Student: The target is a DUF721 domain-containing protein from Cytophaga: MYNKPERDFKRKKDSLSIGDAIENWMDQLRVRGKYKETYIIQNWEKIMGTPIAKRTTNLYIRNKKLYIHLSSAPLKHELNQSKHKVVELLNKASGDKVLEDVIFL

The starting nanobody, numbered sequentially along its chain, is: EVQLVESGGGLVQTGDSLRLSCAASGSSFSILLAAWFRQAPGKQRELVARVEIDDPPEYADFAKVRFTISRDTAKQTVYLQMSSLRPEDTAVYYCAVQLPGKEYWGQGTQVTVSS

Here is the predicted structure of the unmutated complex.
């Protein structure tokens, strides 16, 4: 009497296609970039200090530009004089070249 | 590299006036917040006065009437004008400033008020 053993394989998806692997890698890069942008916004006071954070009314990133709404015209003027230094400070704090520019509104 | 140079301290008599100066150099950023602290022997460091960009100055209770903090933005210099000095004002006075992303402390200047 022959008893055939039941095959119970959990079929692991045994390969990603090359296209799937590229798409997974591209998704991880996109998520990392968004994480670095989120880090700047969530850590705004830590990075820039309380005097700037107290006077910031809105903060968002579009197309690698950080838009900074300030309630202080003197502060806005002072920071505009050194925009490139602000970009450098923010990118250094995030550990990556996340921003290309800052816009003070 | 930002450098702070404090000056104006010294030995004076009760009732005298002094003006402390704190000059910042080596940065393209403006001073956003400036403050003076003091520390007497055996005591904790305490705030004397502070000023932020576009805000009025704030003072500790002991300083409200007799001391005035001011800024010269063009020179990147902060002042503490002290009037009607008393022996209890004897302390090391420290300047502190905040620039975007960083704060700096001076080395301190001694003020001694004799009776």
């Amino acid at each position: 009497m022959y008893n055939k053993p039941e095959r119970d394989f959990k079929r692991k998806k045994d390969s990603l296609s090359i296209g799937d692997a590229i798409e997974n890698w591209m998704d991880q890069l996109r998520v990392r970039g968004k994480y670095k942008e989120t880090y700047i916004i969530q850590n705004w006071e830590k990075i820039m200090g309380t005097p700037i954070a107290k006077r910031t009314t809105n903060l968002y990133i579009r197309n690698k530009k950080l838009y900074i709404h300030l309630s202080s015209a003197p502060l806005k003027h002072e920071l505009n004089q050194s925009k490139h230094k602000v970009v450098e400070l923010l990118n250094k704090a995030s550990g990556d070249k996340v921003l290309e520019d800052v816009i003070f509104l | 590299e930002v450098q702070l140079v404090e000056s104006g301290g010294g030995l004076v008599q009760t009732g005298d006036s002094l003006r402390l100066s704190c000059a910042a150099s080596g940065s393209s950023f403006s001073i956003l917040l400036a403050a003076w602290f003091r520390q007497a022997p055996g005591k904790q460091r305490e705030l004397v006065a502070r000023v932020e960009i576009d805000d009025p100055p704030e003072y500790a209770d002991f300083a409200k009437v007799r001391f005035t903090i001011s800024r010269d933005t063009a020179k990147q210099t902060v002042y503490l004008q002290m009037s009607s000095l008393r022996p209890e004002d004897t302390a090391v006075y420290y300047c502190a400033v905040q620039l975007p992303g960083k704060e700096y402390w001076g080395q301190g200047t001694q003020v001694t008020v004799s009776s």

Where do they meet?

Tutor: At a mostly helical site. The target offers hydrophobic M48, P51, I52, P74, L75, V86 and L89, along with charged K54, R55, E78 and K85, and all three binder CDRs take part. Each effect we discuss rests on how a structure prediction rates the interface, so structures and outcomes are computed, not measured.

Student: Binder R50, in CDR2, has no steady target contact. Is R50→M likely to gain or lose affinity?

Tutor: Likely to lose it in the prediction, with no reliable pose. Contacts don't explain this; perhaps the arginine supports the binder's own loops.

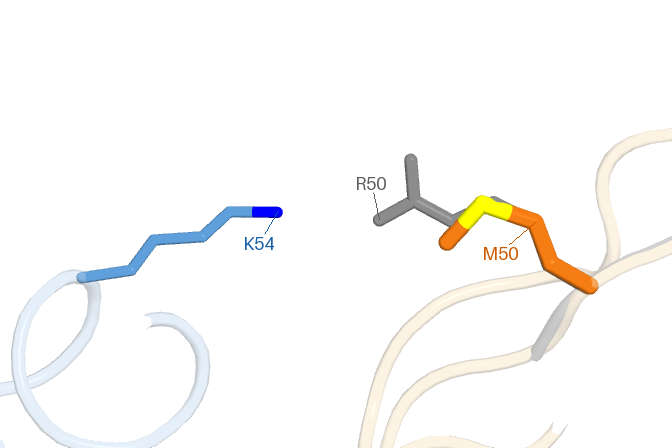
R50→M near target K54, with the old side chain gray, the new one orange and target residues blue. In every panel, a dashed line is a polar contact in that particular model; only those that persist from model to model count as bonds in the text.

Student: In CDR1, F29 rests against target S82, K85 and V86, while S30 hydrogen-bonds to target E78. Is F29→V with S30→L deleterious?

Tutor: Yes, predicted to be, and the placement becomes uncertain. Valine has less reach and leucine lacks a hydroxyl, so either could be responsible.

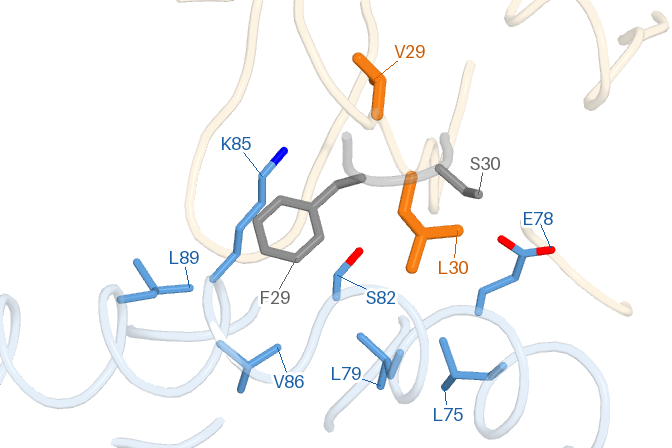
F29→V and S30→L with target E78, S82, K85 and V86.

Student: D54, in CDR2, forms a salt bridge with target R55 and a hydrogen bond with target S72. Does D54→L make a weaker binder?

Tutor: Yes, much weaker in the prediction, with no convincing pose. Leucine can make neither interaction, and probably suits these polar neighbors poorly.

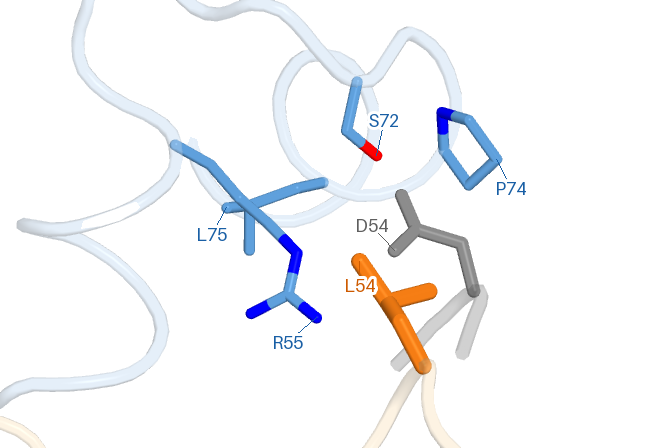
D54→L with target R55, S72, P74 and L75.

Student: I53, in CDR2, lies against target R55, P74 and L75, its backbone hydrogen-bonding to that arginine. Q98, in CDR3, grazes target P51. Does I53→W with Q98→V enhance affinity?

Tutor: No, predicted affinity is greatly diminished, and no clear pose emerges. Tryptophan may be too bulky, but valine could also contribute.

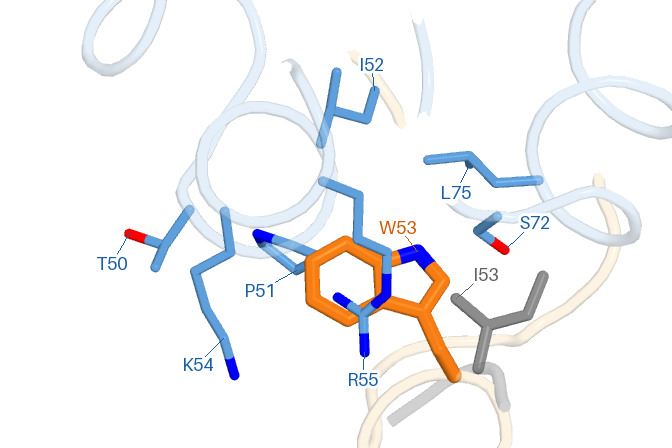
I53→W laid onto the parent's pose, near target R55, S72 and L75.

Student: Is S30→H with I53→G worth synthesizing for tighter binding? It changes the serine bonded to target E78 and the isoleucine against target P74 and L75.

Tutor: No, it is predicted to bind far worse, without a settled pose. Glycine removes a hydrophobic side chain and may loosen the loop, though histidine's part is unknown.

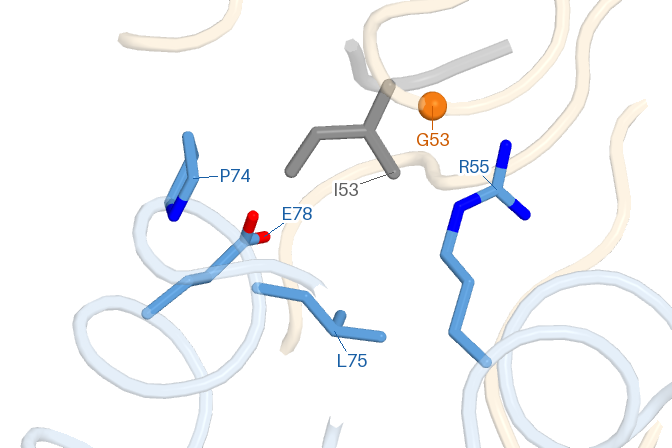
I53→G with target R55, P74, L75 and E78.

Student: At those same contacts, is S30→K with I53→S likely to gain or lose affinity?

Tutor: It is expected to lose a great deal, again with no dependable pose. Lysine might pair with target E78, but serine offers little hydrophobic surface. These designs suggest isoleucine fits position 53, although none changes it alone.

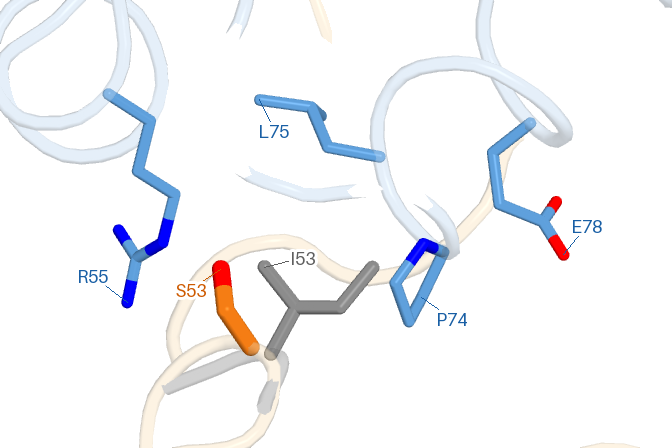
I53→S laid onto the parent's pose, near target R55, P74, L75 and E78.

Student: E52, in CDR2, forms salt bridges with target K54 and R55; D54 engages target R55 and S72. Is E52→L with D54→S deleterious?

Tutor: Yes, severely in the model, which cannot place the binder confidently. Removing both acids probably leaves the target's basic patch poorly matched.

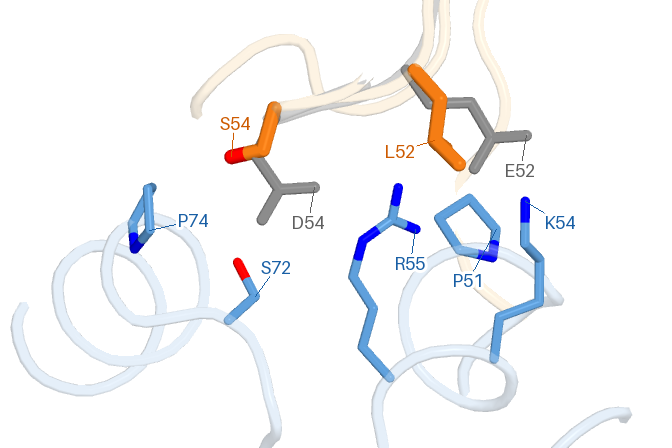
E52→L and D54→S laid onto the parent's pose, near target K54, R55 and S72.

Student: L32, in CDR1, touches target P51, I52 and L75; P100, in CDR3, touches target I52. Does L32→I with P100→D weaken binding?

Tutor: Yes, a large predicted weakening, with the pose unresolved. Aspartate brings charge to a greasy surface, while isoleucine's different branching could disturb packing.

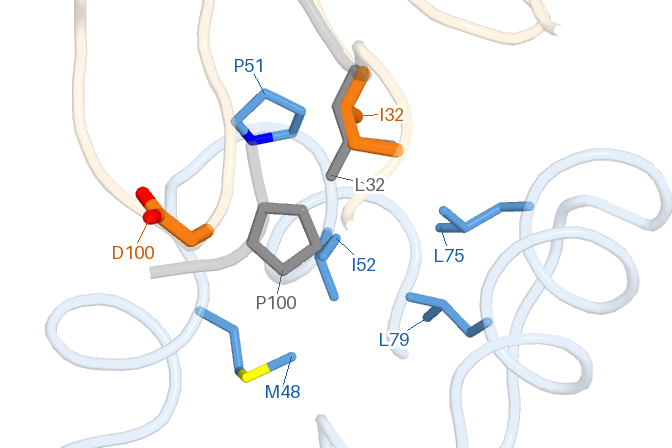
L32→I and P100→D with target M48, P51, I52 and L75.

Student: D55, in CDR2, forms salt bridges with target K54 and R55; L99, in CDR3, brushes target M48. Does D55→S with L99→V enhance affinity?

Tutor: Yes, predicted affinity is enhanced, and this becomes the parent. S55 only skims target R55, and V99 still brushes target M48. Binder D54 now lies against target R55, while binder I53 loses its contacts there. Perhaps that acid was surplus, but neither mutation can be credited separately.

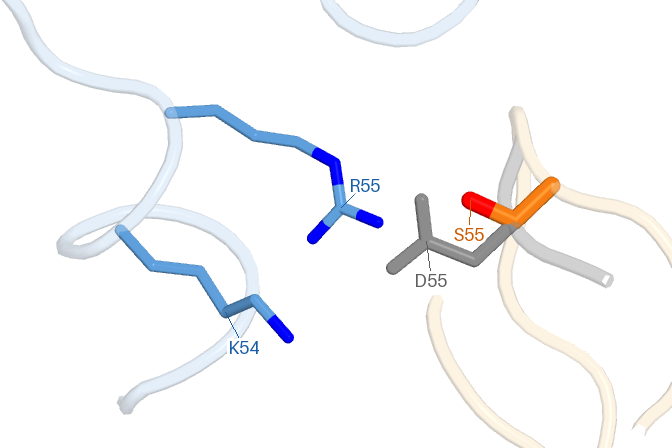
D55→S with target K54 and R55.

Student: D54 now holds target R55 and S72, with binder S55 scarcely involved. Is D54→G with S55→D worth synthesizing?

Tutor: No, it is predicted to bind worse. D55 regains a salt bridge to target R55, and binder I53 its backbone bond, but G54 merely grazes target P74. The acid seems more useful at 54, where it also reaches target S72.

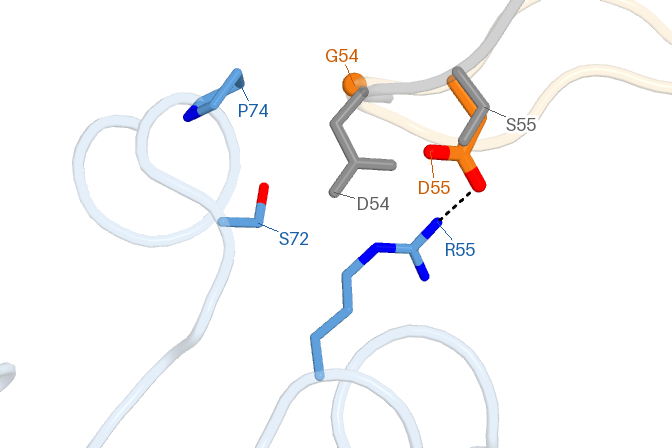
D54→G and S55→D with target R55, S72 and P74.

Student: P100 touches only target I52. Is P100→M likely to gain or lose affinity?

Tutor: Likely to gain, as modelled, and it is carried forward. Methionine reaches target M48, I52 and L89, plausibly because its long, flexible side chain fills that hydrophobic patch. Binder Q98 gains a hydrogen bond to target T50's backbone, and binder I53 and S55 bond to target R55, though binder D54 loses its salt bridge.

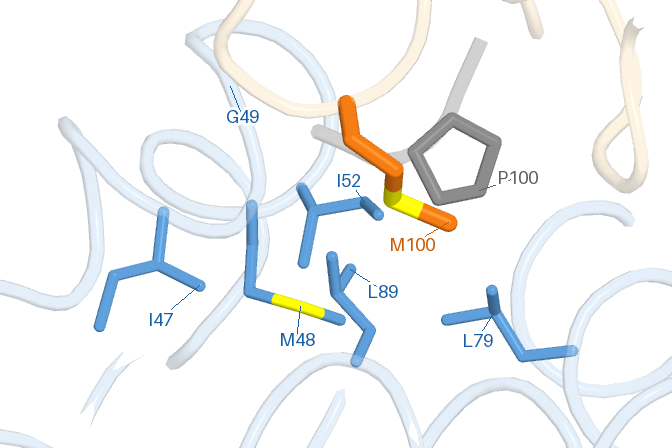
P100→M with target M48, I52, L79 and L89.

Student: With Q98 now bonded to target T50's backbone, is Q98→N deleterious?

Tutor: Yes, strongly so by prediction. N98 sits against target P51 instead. Binder I53 and S55 lose their bonds to target R55, and binder F29 leaves target L89, although binder D54 recovers its salt bridge. The shorter side chain may shift the whole fit.

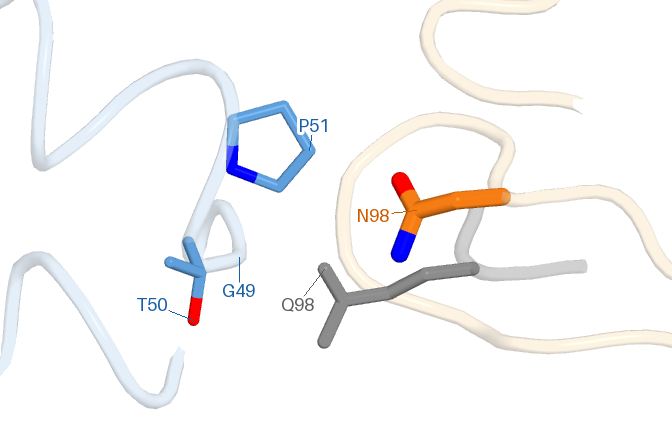
Q98→N with target G49, T50 and P51.

Student: S55 hydrogen-bonds to target R55 in the parent. Does S55→F make a weaker binder?

Tutor: Yes, weaker as modelled. The ring hardly meets target K54 and R55, and binder Q98 loses its hydrogen bond, though binder D54's salt bridge returns. Phenylalanine apparently gives up a polar contact without finding useful packing.

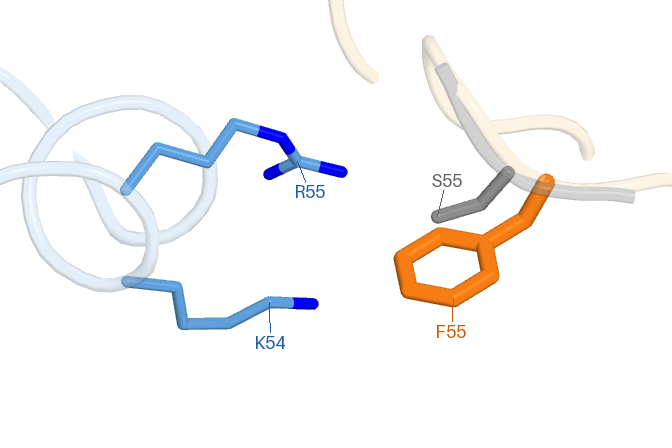
S55→F with target K54 and R55.

Student: In CDR1, S28 lies against target K85, and L32 against target P51, I52 and L75. Does S28→Y with L32→E enhance affinity?

Tutor: No, expected affinity is sharply diminished, with no trustworthy pose. Burying glutamate among hydrophobic residues is a plausible cause, though tyrosine may share the blame.

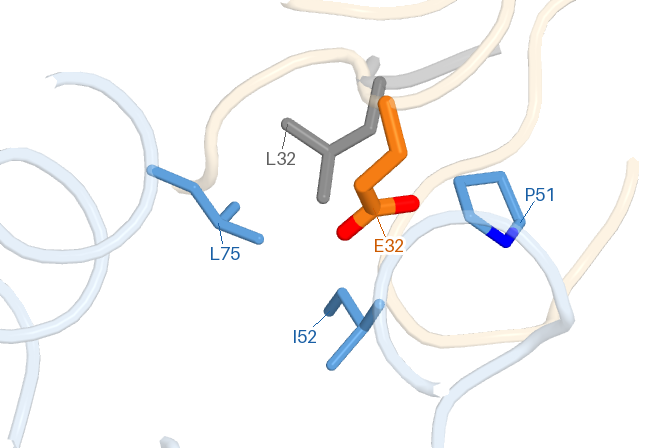
L32→E with target P51, I52 and L75.

Student: E52 still pairs with target K54 and R55. Is E52→S worth synthesizing?

Tutor: No, it is expected to bind worse. Serine only brushes target P51 and R55, presumably lacking the length and charge to engage the basic patch.

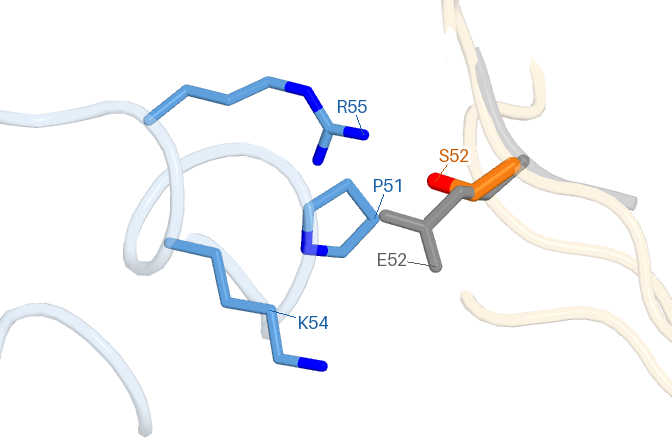
E52→S with target P51, K54 and R55.

Student: S28 touches target K85, and L33, also in CDR1, touches target P51. Is S28→Q with L33→F likely to gain or lose affinity?

Tutor: A gain is predicted, so both are kept. Q28 makes a backbone hydrogen bond with target K85, and F33 covers target P51 and I52. Binder L32 and I53 now meet target E78, and binder D54 regains its salt bridge. The ring may cover the hydrophobic surface better, but the mutations aren't separated. Binder E52 loses its link to target K54, and binder Q98 its bond to target T50, so that bond alone probably doesn't explain the Q98→N result.

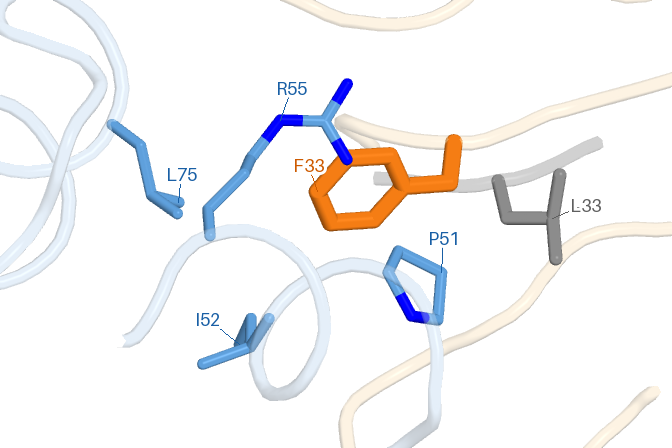
L33→F with target P51, I52, R55 and L75.

Student: Which design is best overall?

Tutor: That last one, combining S28→Q, L33→F, D55→S, L99→V and P100→M. It has a confidently modelled interface and is predicted to bind far better than the start: EVQLVESGGGLVQTGDSLRLSCAASGSQFSILFAAWFRQAPGKQRELVARVEIDSPPEYADFAKVRFTISRDTAKQTVYLQMSSLRPEDTAVYYCAVQVMGKEYWGQGTQVTVSS

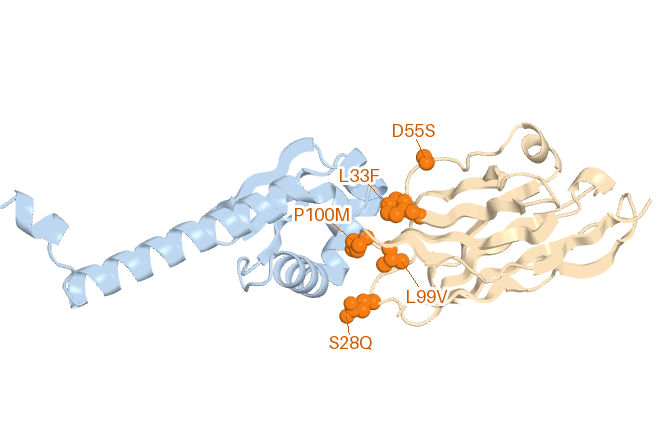
The final complex, target pale blue and binder pale orange, with side chains that differ from the start as orange spheres.

Student: So what does this target want?

Tutor: The predictions favor hydrophobic coverage with well-placed polar partners. Binder M100 covers target M48, I52 and L89; F33 covers target P51 and I52; F29 covers target S82, K85 and V86; and I53 covers target P74 and L75. Binder E52 and D54 supply acids for target R55, with D54 also bonding to target S72, while binder S30 offers a hydroxyl to target E78.

They also favor keeping binder R50, L32 and Q98, and a small polar residue at 55. They argue against removing the acids at 52 or 54, shortening 98 or putting phenylalanine at 55. Charge at 32 or 100, and a much larger or smaller residue at 53, also look unfavorable, though that evidence comes only from paired mutations.